# Mutating a minibinder against a peptidyl-prolyl isomerase

A single tryptophan marks this binding site, set on a helix among other aromatic and aliphatic residues. The target was a peptidyl-prolyl cis-trans isomerase from Caulobacteraceae, and the binder was a 73-residue miniprotein.

Target sequence: MRFGWARAATATALAAMLLVAACHRAPKVTAEELAKNAAAAAAFMEKNKSAEGVQTLPSGLQYKVLVSGPSGAASPDRNDLVKVDYEGALTDGTVFDSSFERGVPLAIHVDEVVPGWTEALQRMKAGDEWMLYVPPELGYKDQQAGDIPPNSVLVFRVKLEDVAPVPGAGRAIGSAQG

Starting binder: MEGDVLVGTIEWAGFYIMVLRSPDGRYRLAPADEDDDDDEFDEFQRNLSPRDFAIIVQAVLSRALYPHFPYKQ

Computed backbone of the complex, before any changes:
Amino acid sequence: MRFGWARAATATALAAMLLVAACHRAPKVTAEELAKNAAAAAAFMEKNKSAEGVQTLPSGLQYKVLVSGPSGAASPDRNDLVKVDYEGALTDGTVFDSSFERGVPLAIHVDEVVPGWTEALQRMKAGDEWMLYVPPELGYKDQQAGDIPPNSVLVFRVKLEDVAPVPGAGRAIGSAQG
Amino acid sequence: MEGDVLVGTIEWAGFYIMVLRSPDGRYRLAPADEDDDDDEFDEFQRNLSPRDFAIIVQAVLSRALYPHFPYKQ
């Protein structure tokens, strides 16, 4: 009785085939739906560039300043905690979340959110309130996220209430500036 | 017996931090690992402003309230 190289190789190949088959079965979203949503998102972002007060960043993130906080107020970095109020909606006005309605501000780590939020927060200062227009590539991309369809533009109203810097923030390895 | 309830945990400032609530509704912080690196955590907690303490507690509480928030995964 030979110890089975062939049996081990067969089991490995079968497992790899099963994984590939599982990856090809995407029962929830069609390619047509993905393409339609991507086109709608691109059209929204292109039109929104010209909206009053909207600024477009090189990343494709768009924002409009509603309220500017005090001159010299702190801007967070990626390692900071922040406290925000926000309302999130789809481009059709469907609200999917709101701290304003619940009455409890959200506190988050700046680096634990979608890329559009991480970029926006680092450009904001305490007291700022922005409209934020997050294209899919800076949000959930082609993934469905709960009630948020794939390839959605996310529209936020964000108020940066407070910034908690990392205690001892000059102590990163080799840096006096965090 | 304190009757404290674990509200949640957060990693921040190089610590894994438990947020605990006493029966009278007060919050406190404790290190999440059972290793008592007591001196470092005690110094961290001693130097924590009341404002920053409140933000840490808020970060743990608010996560449960906003499960649809666009966290990076």
């Amino acid at each position: 009785m030979r110890f089975g190289w062939a049996r081990a190789a067969t089991a490995t190949a079968l497992a790899a085939m099963l994984l590939v088959a599982a990856c090809h079965r995407a029962p929830k979203v069609t390619a047509e739906e993905l393409a339609k949503n991507a086109a709608a998102a691109a059209a929204f972002m292109e039109k929104n560039k010209s909206a009053e007060g909207v600024q477009t960043l090189p990343s494709g993130l768009q924002y409009k300043v509603l309220v500017s906080g005090p001159s010299g107020a702190a801007s967070p970095d990626r390692n900071d905690l922040v406290k925000v109020d926000y309302e999130g909606a789809l481009t059709d006005g469907t609200v999917f979340d709101s701290s304003f309605e619940r009455g409890v501000p959200l506190a988050i780590h700046v680096d634990e959110v979608v890329p559009g939020w991480t970029e926006a927060l680092q450009r904001m200062k305490a007291g700022d309130e922005w409209m934020l227009y997050v294209p899919p590539e800076l949000g959930y991309k082609d993934q469905q996220a709960g009630d948020i369809p794939p390839n959605s533009v996310l529209v936020f109203r964000v108020k940066l209430e407070d910034v908690a810097p990392v205690p001892g923030a000059g102590r990163a390895i080799g840096s006096a500036q965090g | 017996m304190e009757g404290d309830v674990l509200v949640g945990t957060i990693e921040w400032a190089g610590f894994y931090i438990m947020v605990l609530r006493s029966p009278d509704g007060r919050y406190r912080l404790a290190p999440a690992d059972e290793d008592d690196d007591d001196d470092e955590f005690d110094e961290f907690q001693r130097n924590l402003s009341p404002r920053d303490f409140a933000i840490i507690v808020q970060a743990v509480l608010s996560r449960a309230l906003y499960p649809h928030f666009p966290y990076k995964q």

That tryptophan, target W117, lay against the binder's C-terminal loop, while the binder's second helix and first strand covered the target's strands and neighbouring loops. Below, residues numbered up to 73 are the binder's, and higher numbers are the target's.

All structures were modelled, and every verdict on binding came from prediction rather than experiment. Each mutant was built on and compared with the reference, the best design up to that point.

## 1. Y71→H

In the binder's C-terminal loop, Y71 rested on target I108 and E112, and its backbone hydrogen-bonded to Y140. The mutant underperformed the reference in silico. Histidine only grazed these residues and the bond disappeared, suggesting that a smaller, more polar ring filled the spot poorly.

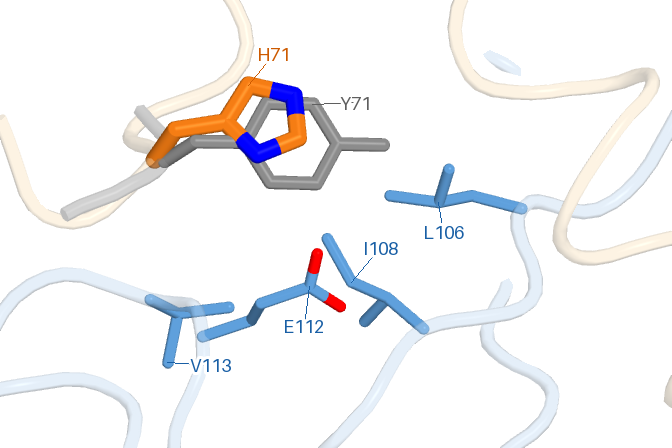
Y71→H near target L106, I108, E112 and V113, with the old side chain gray, the new one orange and target residues blue. These views use one predicted model apiece and draw its polar contacts as dashes; a bond that most other predictions lack is treated as absent in the text.

## 2. F44→Y, R51→V and Y71→Q

F44, in the first helix, touched target P167. R51, in the second, formed a salt bridge with D162 and bonded to the V163 backbone, while Y71 lay on I108 and E112. This combination underperformed badly in silico. No reliable bound structure emerged, and the cost could not be divided among the mutations.

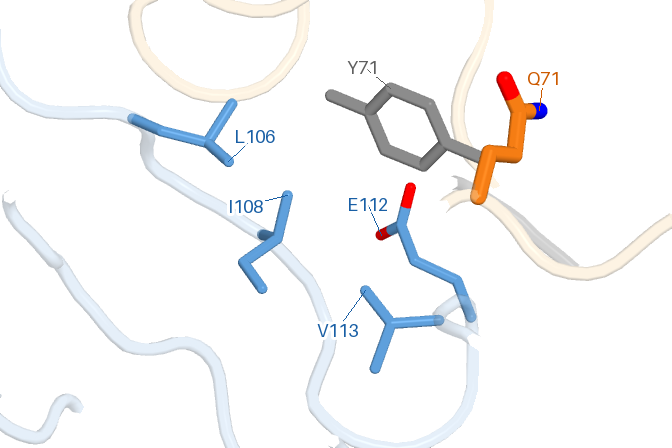
Y71→Q beside target L106, I108, E112 and V113.

## 3. I10→K

On the first strand, I10 only brushed target L81. In silico, the mutant performed on a par with the reference and was not kept. Lysine formed a salt bridge with E112, but binder R51 and L65 gave up contacts, perhaps cancelling the gain.

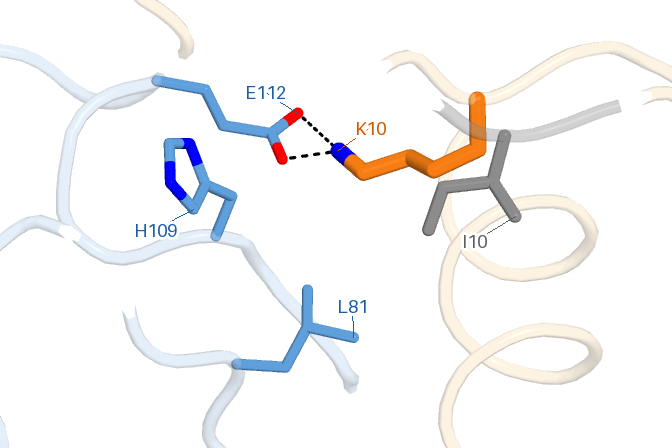
I10→K with target L81, H109 and E112.

## 4. F69→E

Loop residue F69 nestled among target Y86, L106, I108, V113 and W117, with a backbone hydrogen bond to Y140. Glutamate here underperformed in silico. It shifted toward F96, Y140 and I148 and approached D97, so charge repulsion probably compounded the loss of aromatic packing.

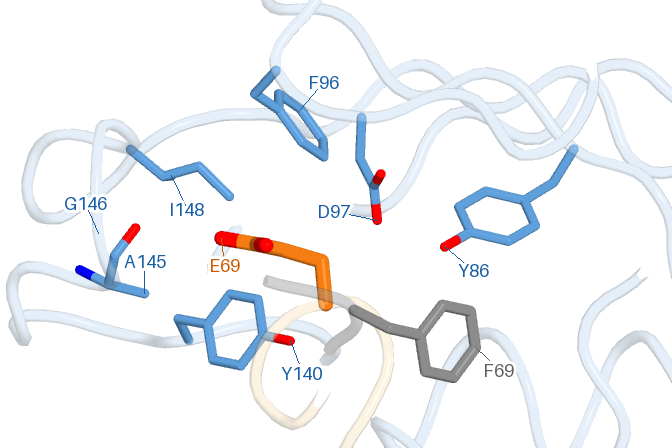
F69→E amid target Y86, F96, D97, Y140 and I148.

## 5. R51→V, D52→E and Y66→N

R51 paired with target D162, and its helical neighbour D52 skimmed A164 and P165. In the loop, Y66 lay against Y86, S99, R102 and L106 and bonded to the V104 backbone. The mutant underperformed by a wide margin in silico. V51 touched D162 without a salt bridge, and E52 met A164. N66 bonded to R102 and kept L106 but lost its other partners. The missing charge, the missing ring or both may have been responsible.

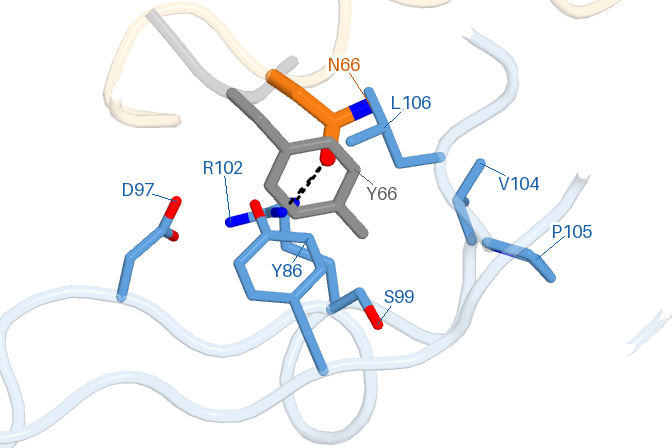
Y66→N near target Y86, S99, R102, V104 and L106.

## 6. Y66→R

This mutation alone replaced the tyrosine that spanned target Y86, S99, R102 and L106. In silico, it severely underperformed the reference. The complex could not be modelled with confidence. Arginine plausibly failed to replace the ring's packing and its bond to V104, while bringing positive charge near R102.

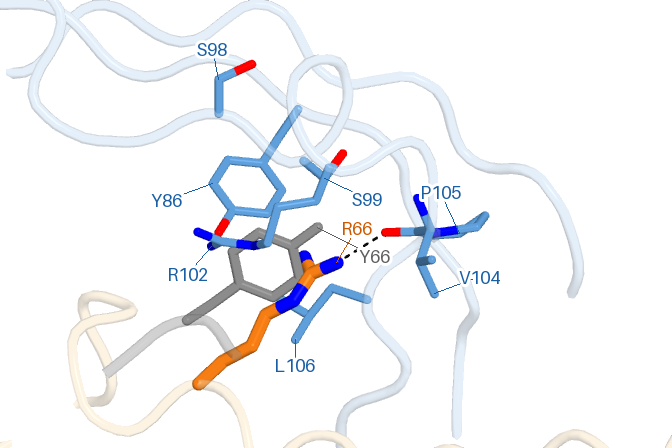
Y66→R alongside target Y86, S99, R102 and L106.

## 7. F69→Y

A hydroxyl was added to the ring that sat among target Y86, L106, I108, V113 and W117. The mutant outperformed the reference in silico and took its place. Y69 lay against F96, D97, Y140, A145 and I148 instead, and its backbone bonded to Y86. Its side chain hydrogen-bonded to the backbones of A145 and D147, so the likely advantage was a ring that could both pack and anchor itself to this target loop.

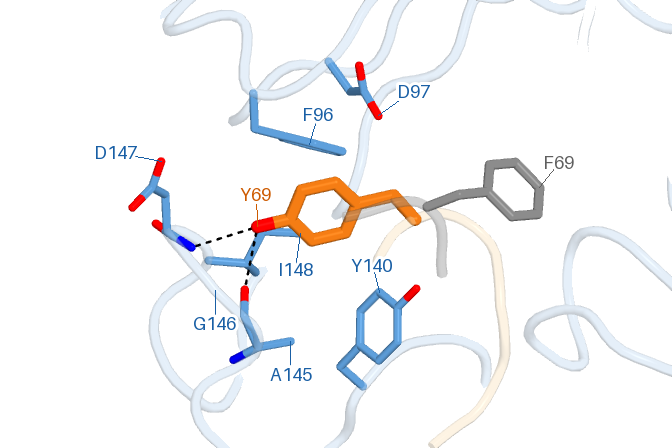
F69→Y with target F96, D97, Y140, A145, D147 and I148.

## 8. E11→S, I55→F and Y66→E

Strand residue E11 now made a backbone hydrogen bond to target H109. I55, on the second helix, touched L81, D162 and A164, and Y66 still covered the patch around R102. Together the mutations underperformed in silico. S11 preserved the bond and F55 spread onto V82, K83, A107 and V163, but E66 found no stable partner. Losing the tyrosine was a plausible cause, though it was not isolated.

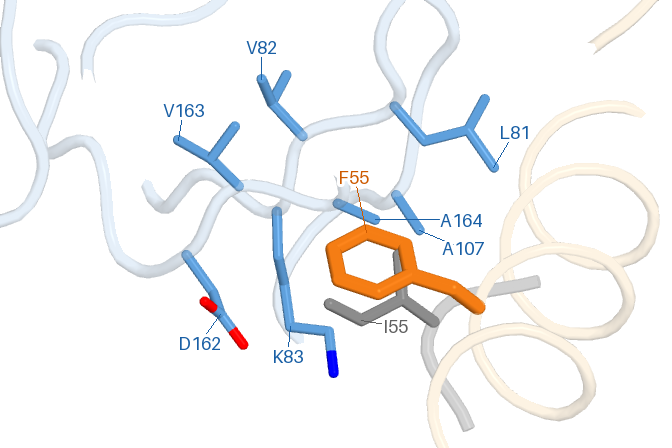
I55→F against target L81, K83, A107, D162 and A164.

## 9. Y71→F

Here the ring lying on target I108 and E112 lost its hydroxyl. The result was effectively a tie in silico, so the reference stood. F71 retained that packing and the backbone bond to Y140, and also reached L106. Set beside the histidine mutant, this suggested that the six-membered hydrophobic ring mattered more than the hydroxyl.

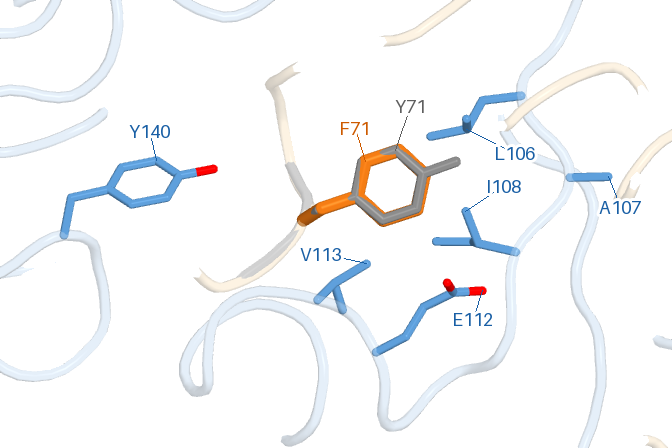
Y71→F next to target L106, I108, E112 and Y140.

## 10. R51→K, A59→I and K72→H

R51 held its salt bridge to target D162, and A59, on the same helix, faced L81 and A107. Loop residue K72 bonded to the D111 and E112 backbones and touched V113. In silico, the mutant underperformed heavily. It yielded no dependable binding geometry. Isoleucine may have crowded the space alanine occupied, but either other mutation could have contributed.

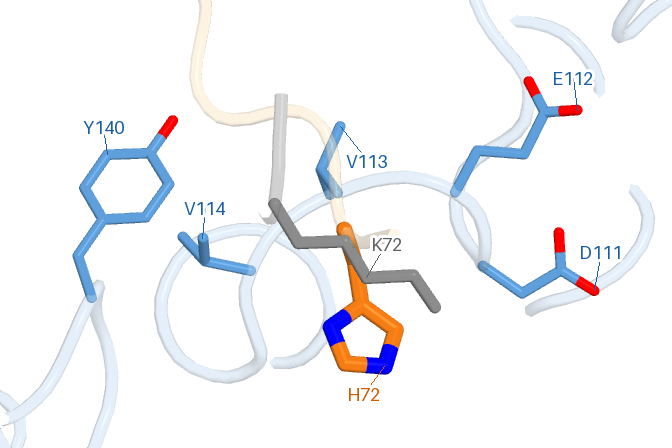
K72→H near target D111, E112 and V113.

## 11. R51→E

This mutation reversed the charge of the binder's salt-bridge partner for target D162. The mutant drastically underperformed in silico. Its placement on the target was uncertain, but exchanging attraction for repulsion between carboxylates offered a likely explanation.

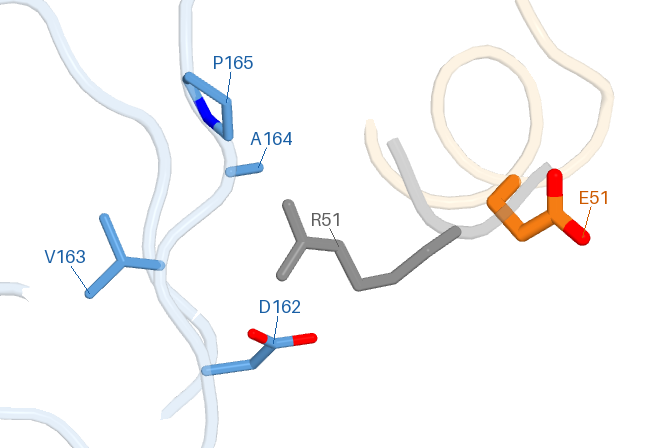
R51→E beside target D162, V163 and A164.

## 12. Y69→I

Y69 packed against target F96, D97, Y140, A145 and I148 and bonded to the A145 and D147 backbones. With isoleucine, the design underperformed in silico. I69 kept much of the hydrophobic contact and added F156, but its side chain could not hydrogen-bond. Hydrophobicity alone apparently did not replace tyrosine's polar anchor.

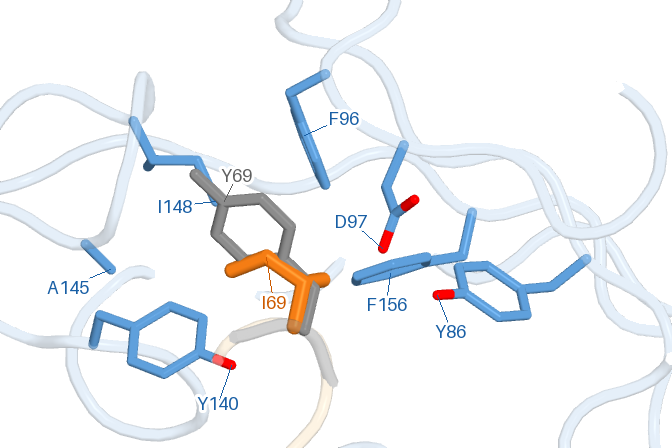
Y69→I among target F96, Y140, A145, I148 and F156.

## 13. K72→V

The side chain of K72 bonded to the target D111 backbone and rested on E112 and V113. Valine neither outperformed nor underperformed it appreciably in silico, and lysine stayed. V72 lost the D111 bond but kept the packing and the backbone-to-backbone bond with E112, implying that the charge was dispensable.

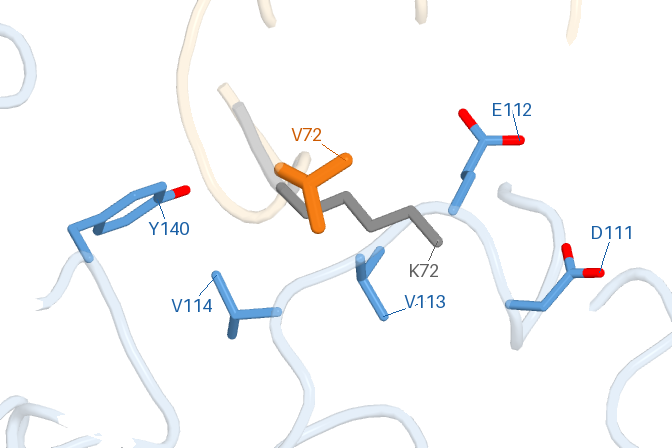
K72→V with target D111, E112, V113 and V114.

## 14. E11→L

E11 engaged target H109 through its backbone. The leucine mutant underperformed sharply in silico. No trustworthy complex was obtained, and the contacts did not explain why, since serine had maintained the same backbone bond.

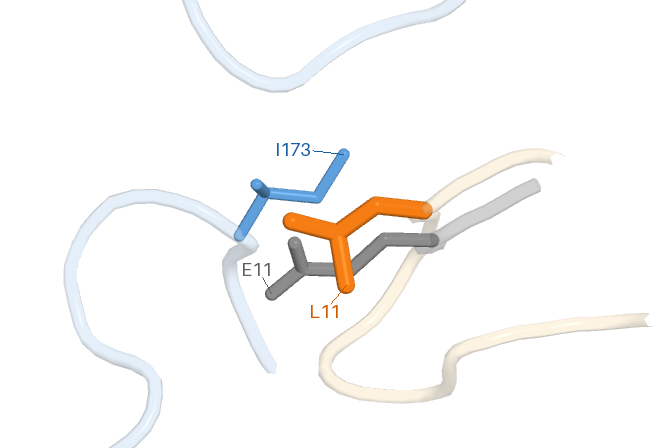
E11→L shown with target I173.

## 15. Q58→L

On the second helix, Q58 hydrogen-bonded to the backbone of target P105 and touched A107. Leucine outperformed glutamine in silico, making this mutant the reference. L58 gave up the bond but packed against K83, P105 and A107. Nonpolar contact, probably including the hydrocarbon stem of K83, seemed to be worth more than that hydrogen bond.

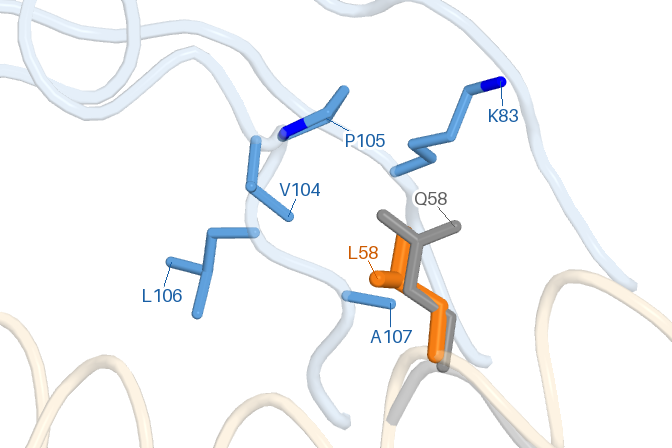
Q58→L against target K83, P105 and A107.

## 16. L58→V

The leucine bridging target K83, P105 and A107 was shortened by one carbon. In silico, the mutant greatly underperformed the reference. V58 reached only A107, suggesting that the position needed length as well as hydrophobicity. Valine's branching near the backbone also tends to suit helices less well.

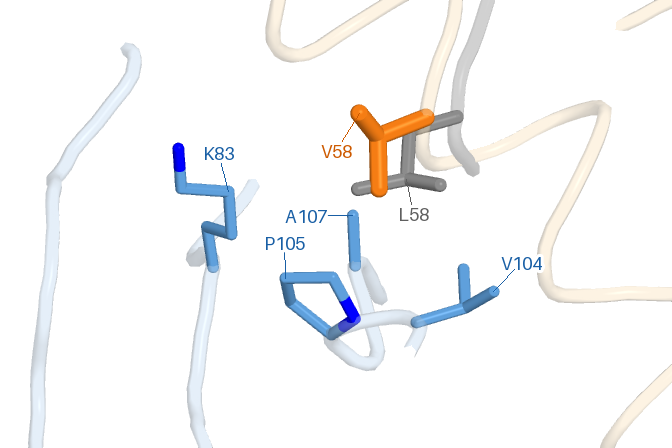
L58→V near target K83, P105 and A107.

## 17. W12→Y, D52→S and Q73→R

Strand residue W12 lay on target L81 and the stretch from A164 to P167. D52 touched A164, and the terminal Q73 touched Y140. This mutant outperformed the reference in silico, and all three mutations were kept. Y12 still packed on L81, A164 and V166 and added hydrogen bonds to the A164 and P165 backbones. S52 made only glancing contact, and R73 stayed on Y140. The new bonds may have helped, but no mutation was tested alone.

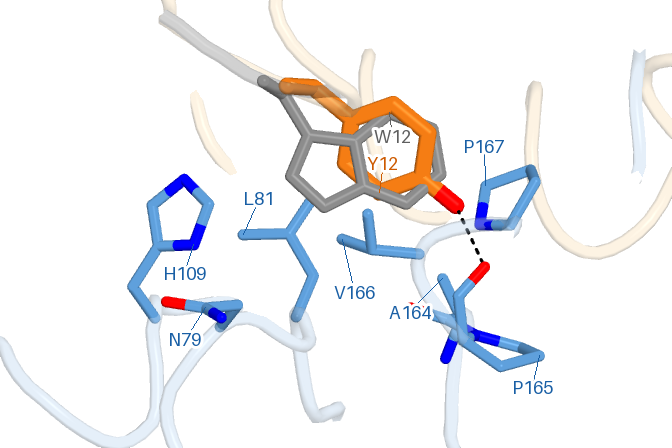
W12→Y with target L81, A164, P165, V166 and P167.

## What the target wants from a binder

The best design combined W12→Y, D52→S, Q58→L, F69→Y and Q73→R. It far outperformed the starting binder in silico, with a confidently predicted interface.

Final binder: MEGDVLVGTIEYAGFYIMVLRSPDGRYRLAPADEDDDDDEFDEFQRNLSPRSFAIIVLAVLSRALYPHYPYKR

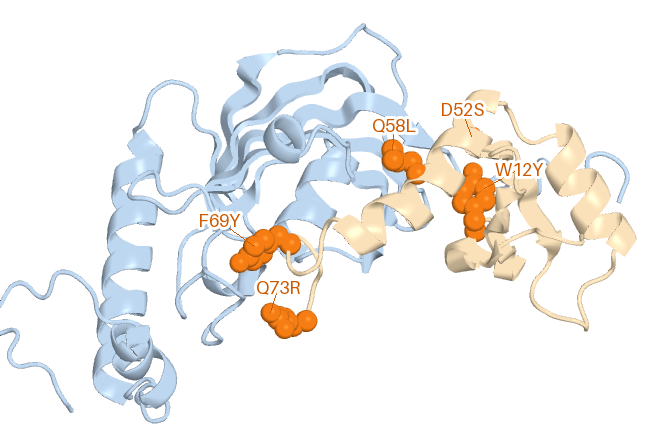
The final complex, with the target pale blue, the binder pale orange and side chains that differ from the start as orange spheres.

In the binder's C-terminal loop, the predictions favored aromatic side chains: tyrosine at 66 beside target R102 and L106, tyrosine at 69 to bond with the A145 and D147 backbones, and tyrosine or phenylalanine at 71 over I108. Position 72 tolerated valine, which preserved its backbone bond to E112.

Along the second helix, they favored arginine at 51 opposite target D162 and leucine at 58 across K83, P105 and A107. On the first strand, tyrosine at 12 suited the region around L81 and A164, though its individual benefit remained uncertain.

The predictions argued against acids at binder positions 51 and 69, arginine at 66, histidine at 71, valine at 58 and leucine at 11, and preferred tyrosine to isoleucine at 69. Overall, they favored side chains large enough to cover each hydrophobic patch, with polar groups placed where the target offered a partner.